Scientist: The target is a DUF3562 domain-containing protein from Burkholderia, possibly just one domain of it, and the binder is an antibody Fv.

Target: MHQDTLFDSLLAAARRRSITEGEVMHMLDDEIARLADGARIHDYLRVIAIRRVRERIVSHARAADEAHARRPGAR

Starting design: VH: EVQLVESGGGLVQPGGSLRLSCAASGYTISKYWLHWVRQAPGKGLEWIGGIQPASGETIFSPKFKGRFTISADTSKNTAYLQMNSLRAEDTAVYYCARAGFFEYFPYWGQGTLVTVSS VL: DIQMTQSPSSLSASVGDRVTITCRASSSISKYYLHWYQQKPGKAPKLLIYSASVLESGVPSRFSGSRSGTDFTLTISSLQPEDFATYYCQQAYSGTTFGQGTKVEIK

Where does the antibody sit?

Colleague: Across helices bearing hydrophobic F7, M25, L28 and I32 and charged D4, D8, D29 and R46, and on a loop from G38 to I41. Numbering runs sequentially along each chain. All structures and binding effects here are predicted, and none is measured.

Scientist: What does Y to R at position 32 of VL do?

Colleague: Computed binding is about unchanged, so the starting design stays. This CDR-L1 tyrosine packs against the target's D4 and F7 and hydrogen-bonds to D8. Arginine keeps F7 and forms a salt bridge with D8, which may offset the lost D4 packing.

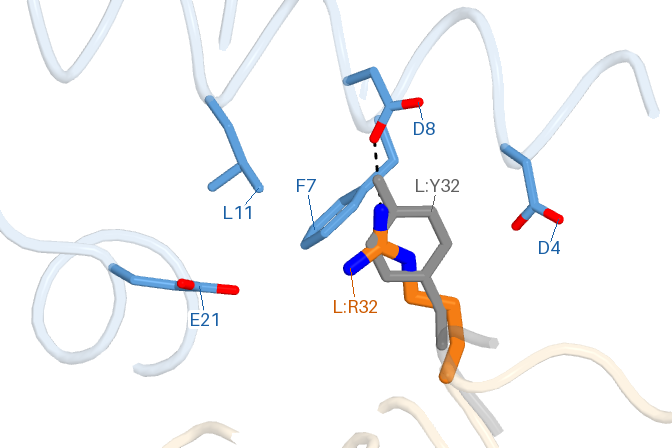
VL Y to R at position 32 near D4, F7 and D8, with the old side chain gray, the new one orange and target residues blue. Only one of the repeated predictions is pictured each time, with dashes for its possible hydrogen bonds; the text counts only contacts that most of the models share.

Scientist: And Q to W at position 52 of VH?

Colleague: That is a predicted gain, and it is carried forward. In CDR-H2, glutamine only grazes the target's A36, while tryptophan lies against A33, A36 and I41. The broad ring probably covers more nonpolar surface.

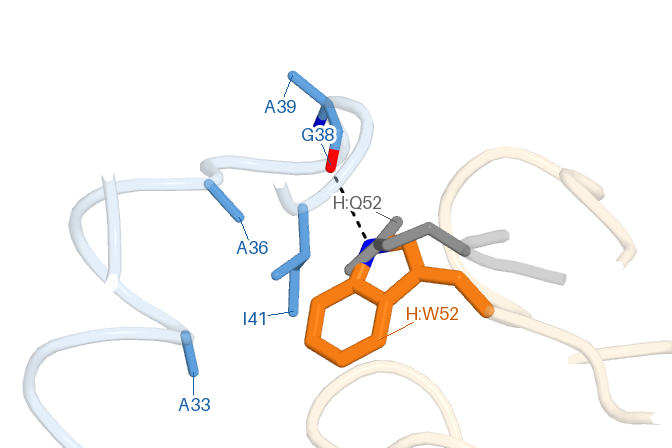
VH Q to W at position 52, with target A33, A36 and I41.

Scientist: How about F to T at position 102 of VH?

Colleague: Computed binding goes up, and threonine stays. This CDR-H3 position keeps its contact with the target's F7 but gives up M25, while neighboring VH F101 shifts from M25 to F7. A smaller residue may let the loop settle better.

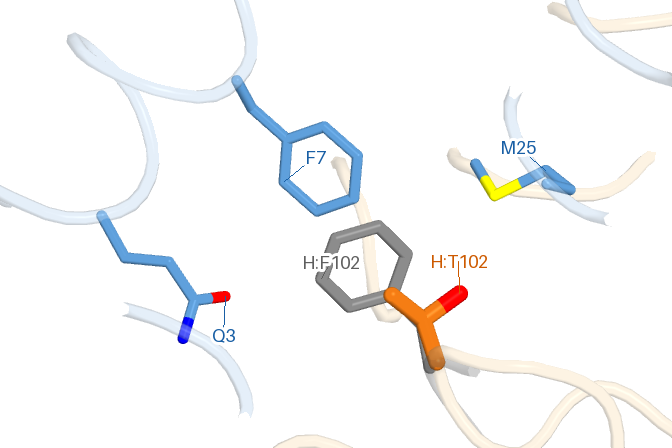
VH F to T at position 102, with target F7 and M25.

Scientist: Take W to H at position 33, A to G at 54 and E to D at 103 in VH, with Y to W at 93 in VL.

Colleague: The variant comes out ahead in the prediction and becomes the best design so far. VH 33 and VL 93 lose contact with the target's H42 and M1, respectively, and VH G54 brushes G38. VH D103 preserves the salt bridge to R46, and VH E57 gains one to R40. No single edit can take the credit.

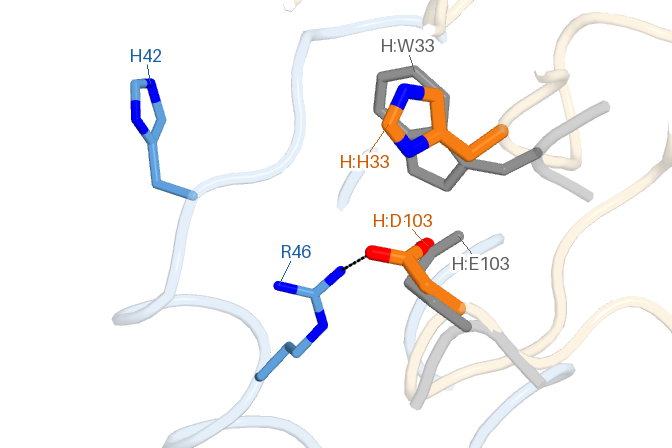
VH W to H at position 33 and E to D at 103, with target H42 and R46.

Scientist: What about S to G at position 30 and P to F at 106, both in VH?

Colleague: Together they give a predicted gain and are kept. Neither original residue touches the target steadily, nor does the phenylalanine. Glycine makes a backbone hydrogen bond with the target's G38, perhaps through added flexibility, but its contribution isn't isolated.

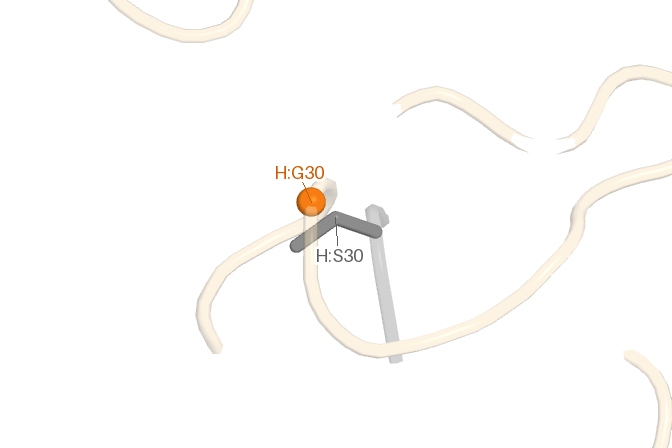
VH S to G at position 30, with no target residue close enough to draw.

Scientist: And Y to N at position 32 of VL?

Colleague: Computed binding goes down sharply, so tyrosine stays. Asparagine hydrogen-bonds to the target's D4 and still touches F7, but loses D8 and L11. VH F101 and T102 also lose F7. Since arginine was tolerated earlier, this position seems to need reach.

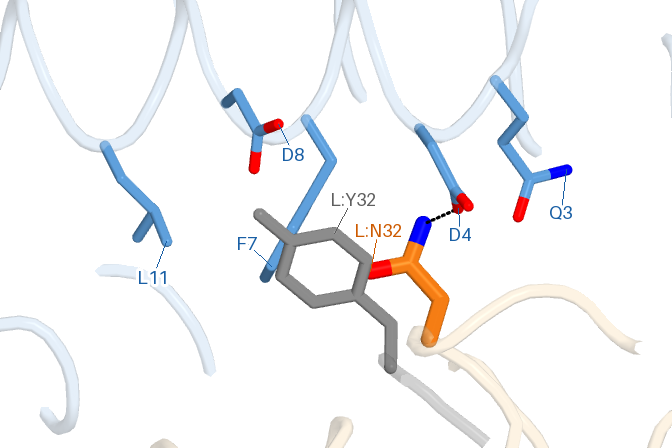
VL Y to N at position 32, with target D4, F7, D8 and L11.

Scientist: In VH, what of P to M at position 53, G to D at 54, I to M at 59 and F to W at 101?

Colleague: It is a large predicted loss, and the edits are dropped. No reliable binding pose emerges. Beforehand, VH F101 nestles among the target's F7, L28, I32, R46, A49 and I50, and VH G54 bonds to G38 through its backbone. Larger residues could crowd either spot, but the cause is unresolved.

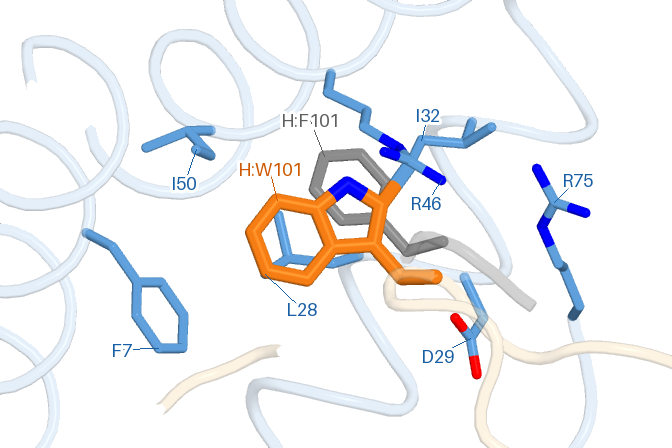
VH F to W at position 101, with target F7, L28, I32, R46 and I50.

Scientist: How does K to H at position 31 of VH fare?

Colleague: It comes out behind in the prediction, so lysine remains. This CDR-H1 lysine forms a salt bridge with the target's D37. Histidine, shorter and mostly uncharged, only skims that area, suggesting that the charge pair helps.

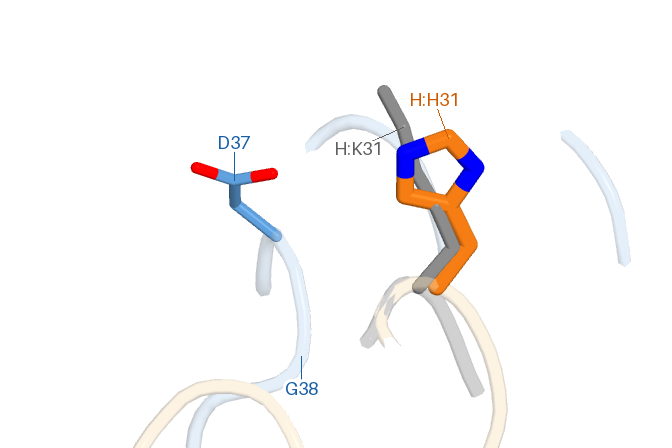
VH K to H at position 31, with target D37 and G38.

Scientist: Consider F to Y at position 101 of VH, with S to G at 28, Y to R at 32 and Y to I at 50 in VL.

Colleague: Computed binding goes down, and none is kept. VH Y101 gains a hydrogen bond to the backbone of the target's R46 but loses F7, A49 and I50. VL R32 pairs with D4 while losing D8 and L11, VL G28 leaves M1, and VL I50 still covers M25. The thinner hydrophobic packing may be responsible.

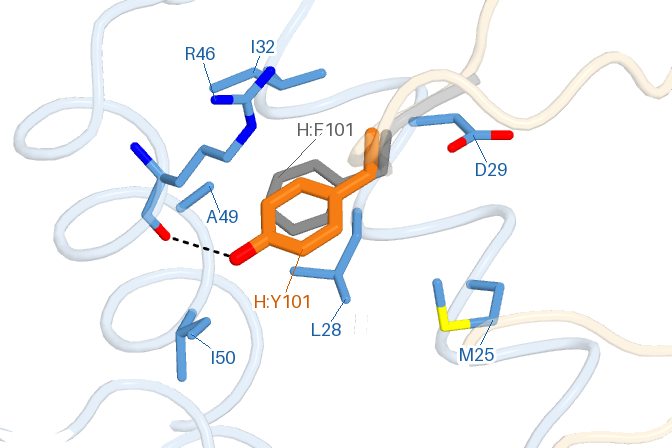
VH F to Y at position 101, with target L28, I32, R46, A49 and I50.

Scientist: And G to S at position 30, H to A at 33 and Y to R at 104 in VH, plus V to G at 54 in VL?

Colleague: The prediction puts this ahead, making it the best design so far. At VH 104, arginine turns a hydrogen bond with the target's D29 into a salt bridge and packs against M25. VH 30 loses its backbone bond to G38, but VH S55 gains one. VH A33 has no steady contact, and as VL 54 withdraws from E21, VL Y50 packs there. Arginine plausibly helps, though these edits come as a group.

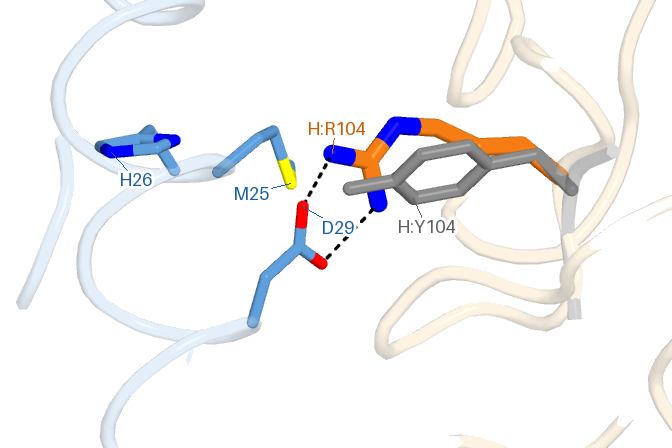
VH Y to R at position 104, with target M25, H26 and D29.

Scientist: What about G to A at position 54, F to A at 101 and R to K at 104 in VH, with Y to S at 50 in VL?

Colleague: This variant falls far behind in the prediction and is set aside. Its pose is too uncertain to read contacts from. Removing the rings of VH F101 and VL Y50, which covers the target's E21 and M25, probably costs packing, but the four effects can't be separated.

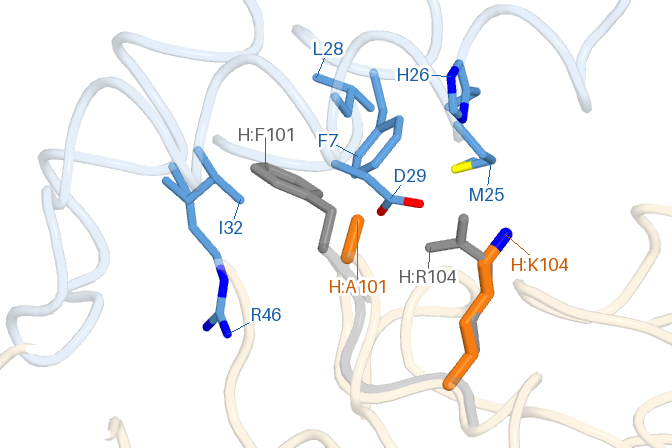
VH F to A at position 101 and R to K at 104, laid onto the earlier design's pose, with target F7, M25, L28, D29 and I32.

Scientist: And R to F at position 104 of VH alone?

Colleague: A predicted loss follows, so arginine stays. Phenylalanine still packs against the target's M25 but cannot form the salt bridge with D29. That points to a role for the positive charge.

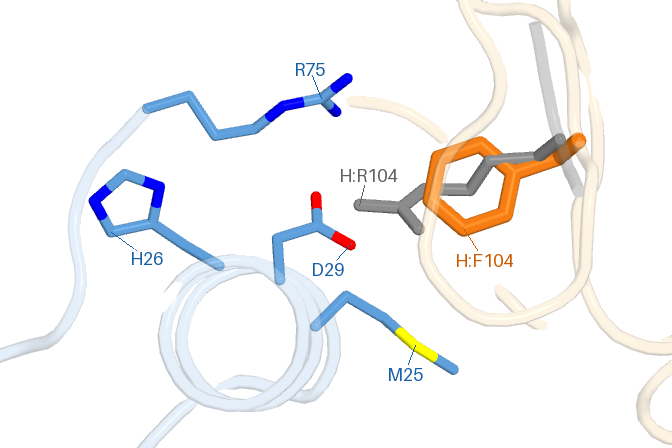
VH R to F at position 104, with target M25 and D29.

Scientist: What happens with W to R at position 52 of VH?

Colleague: Computed binding goes down, and tryptophan is retained. Its ring now rests on the target's A39 and R40, whereas arginine packs only against I41. A positive charge may also be unwelcome near R40.

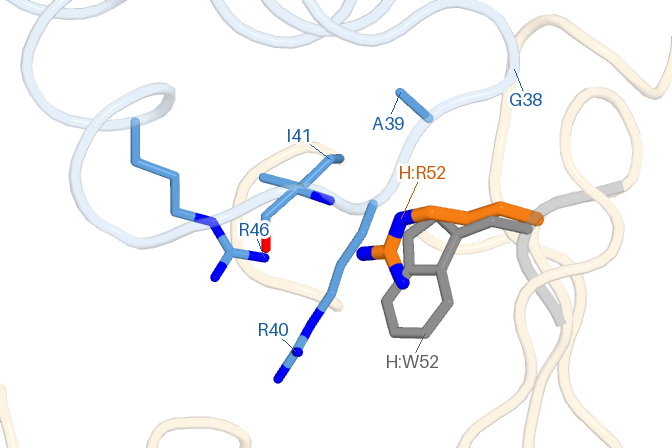
VH W to R at position 52, with target A39, R40 and I41.

Scientist: And Y to Q at position 33 of VL?

Colleague: The predicted loss is large, so the edit is dropped. Glutamine preserves the hydrogen bond to the target's Q3 but loses tyrosine's packing against Q3 and R46. The hydrogen bond alone seems insufficient.

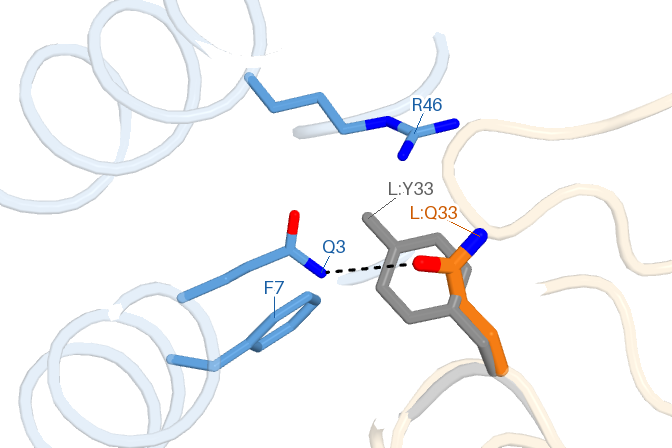
VL Y to Q at position 33, with target Q3 and R46.

Scientist: What about Y to H at that position?

Colleague: It also comes out behind in the prediction, though less severely, and tyrosine stays. Histidine keeps the Q3 hydrogen bond and R46 packing, losing the packing on Q3. A ring against the target's R46 appears useful, with the larger one doing better.

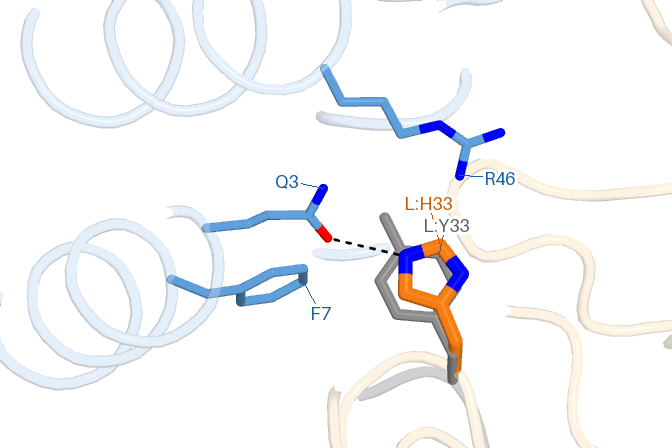
VL Y to H at position 33, with target Q3 and R46.

Scientist: Take E to W at position 57 and F to Y at 101 in VH, with S to Y at 28 and S to I at 51 in VL.

Colleague: Computed binding goes down, leaving the best design so far unchanged. VL Y28 gains contacts with the target's M1 and D4, and VL I51 packs against E21 and M25. However, VH 57 loses its R40 salt bridge, VH W52 leaves A39 and R40, and VH Y101 loses I50. The weakened hold on the loop may outweigh the additions.

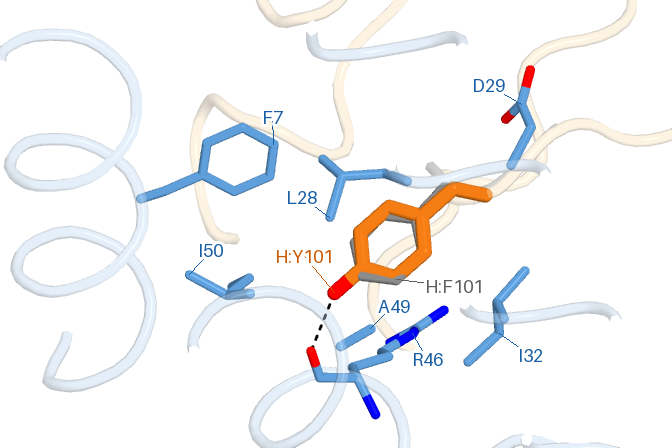
VH F to Y at position 101, with target F7, L28, D29, I32, R46 and I50.

Scientist: And W to Q at position 52 of VH, with G to V at 54 of VL?

Colleague: Restoring these starting residues brings a large predicted loss, so neither is kept. Glutamine trades the target's A39 and R40 for I41, and VH S55 loses its bond to G38. Valine packs against E21, but VL Y50 loses E21 and its hydrogen bond to the G22 backbone. Both edits may contribute.

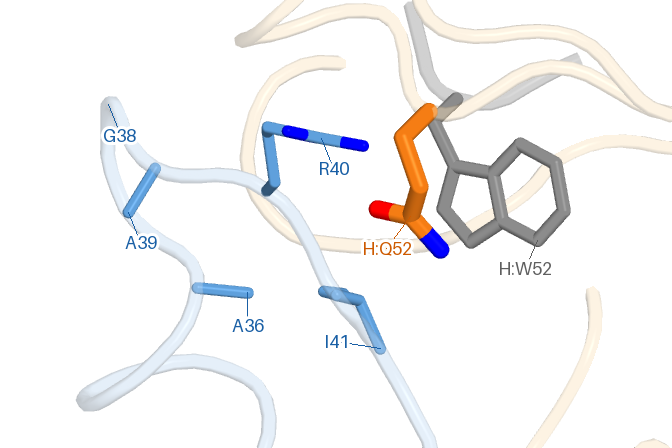
VH W to Q at position 52, with target G38, A39, R40 and I41.

Scientist: Which design is best overall?

Colleague: The variant that introduced VH R104. It is far ahead of the start in the prediction, with a confidently modelled interface.

Final design: VH: EVQLVESGGGLVQPGGSLRLSCAASGYTISKYALHWVRQAPGKGLEWIGGIWPGSGETIFSPKFKGRFTISADTSKNTAYLQMNSLRAEDTAVYYCARAGFTDRFFYWGQGTLVTVSS VL: DIQMTQSPSSLSASVGDRVTITCRASSSISKYYLHWYQQKPGKAPKLLIYSASGLESGVPSRFSGSRSGTDFTLTISSLQPEDFATYYCQQAWSGTTFGQGTKVEIK

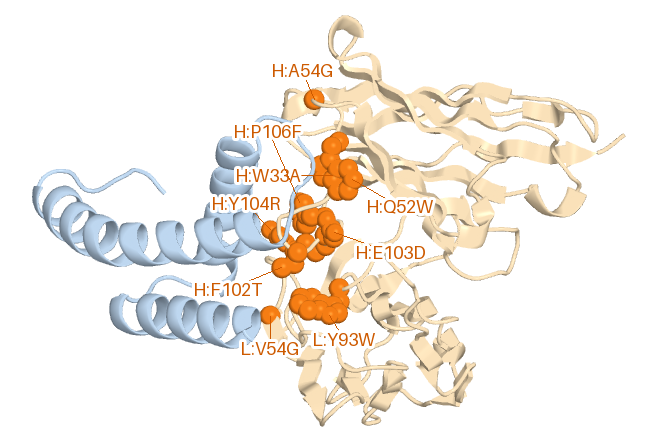
The whole final complex, with the target pale blue, the binder pale orange and side chains that differ from the start as orange spheres.

Scientist: So what does this target want from a binder?

Colleague: The predictions favor phenylalanine at VH 101 in the hydrophobic pocket, although it was never changed alone, with a small threonine beside it at 102. They favor tryptophan at VH 52 against the target's loop, tyrosine at VL 33 against Q3 and R46, and a long side chain at VL 32 spanning F7 and D8. The best design also lays VL Y50 over E21 and M25.

Around that packing, it matches charges: VH R104 with the target's D29 and, though not tested singly, VH D103 with R46 and VH E57 with R40. The predictions argue against shortening the tyrosines at VL 32 and 33, putting a polar side chain in place of VH W52, or removing the positive charge at VH 31 or 104.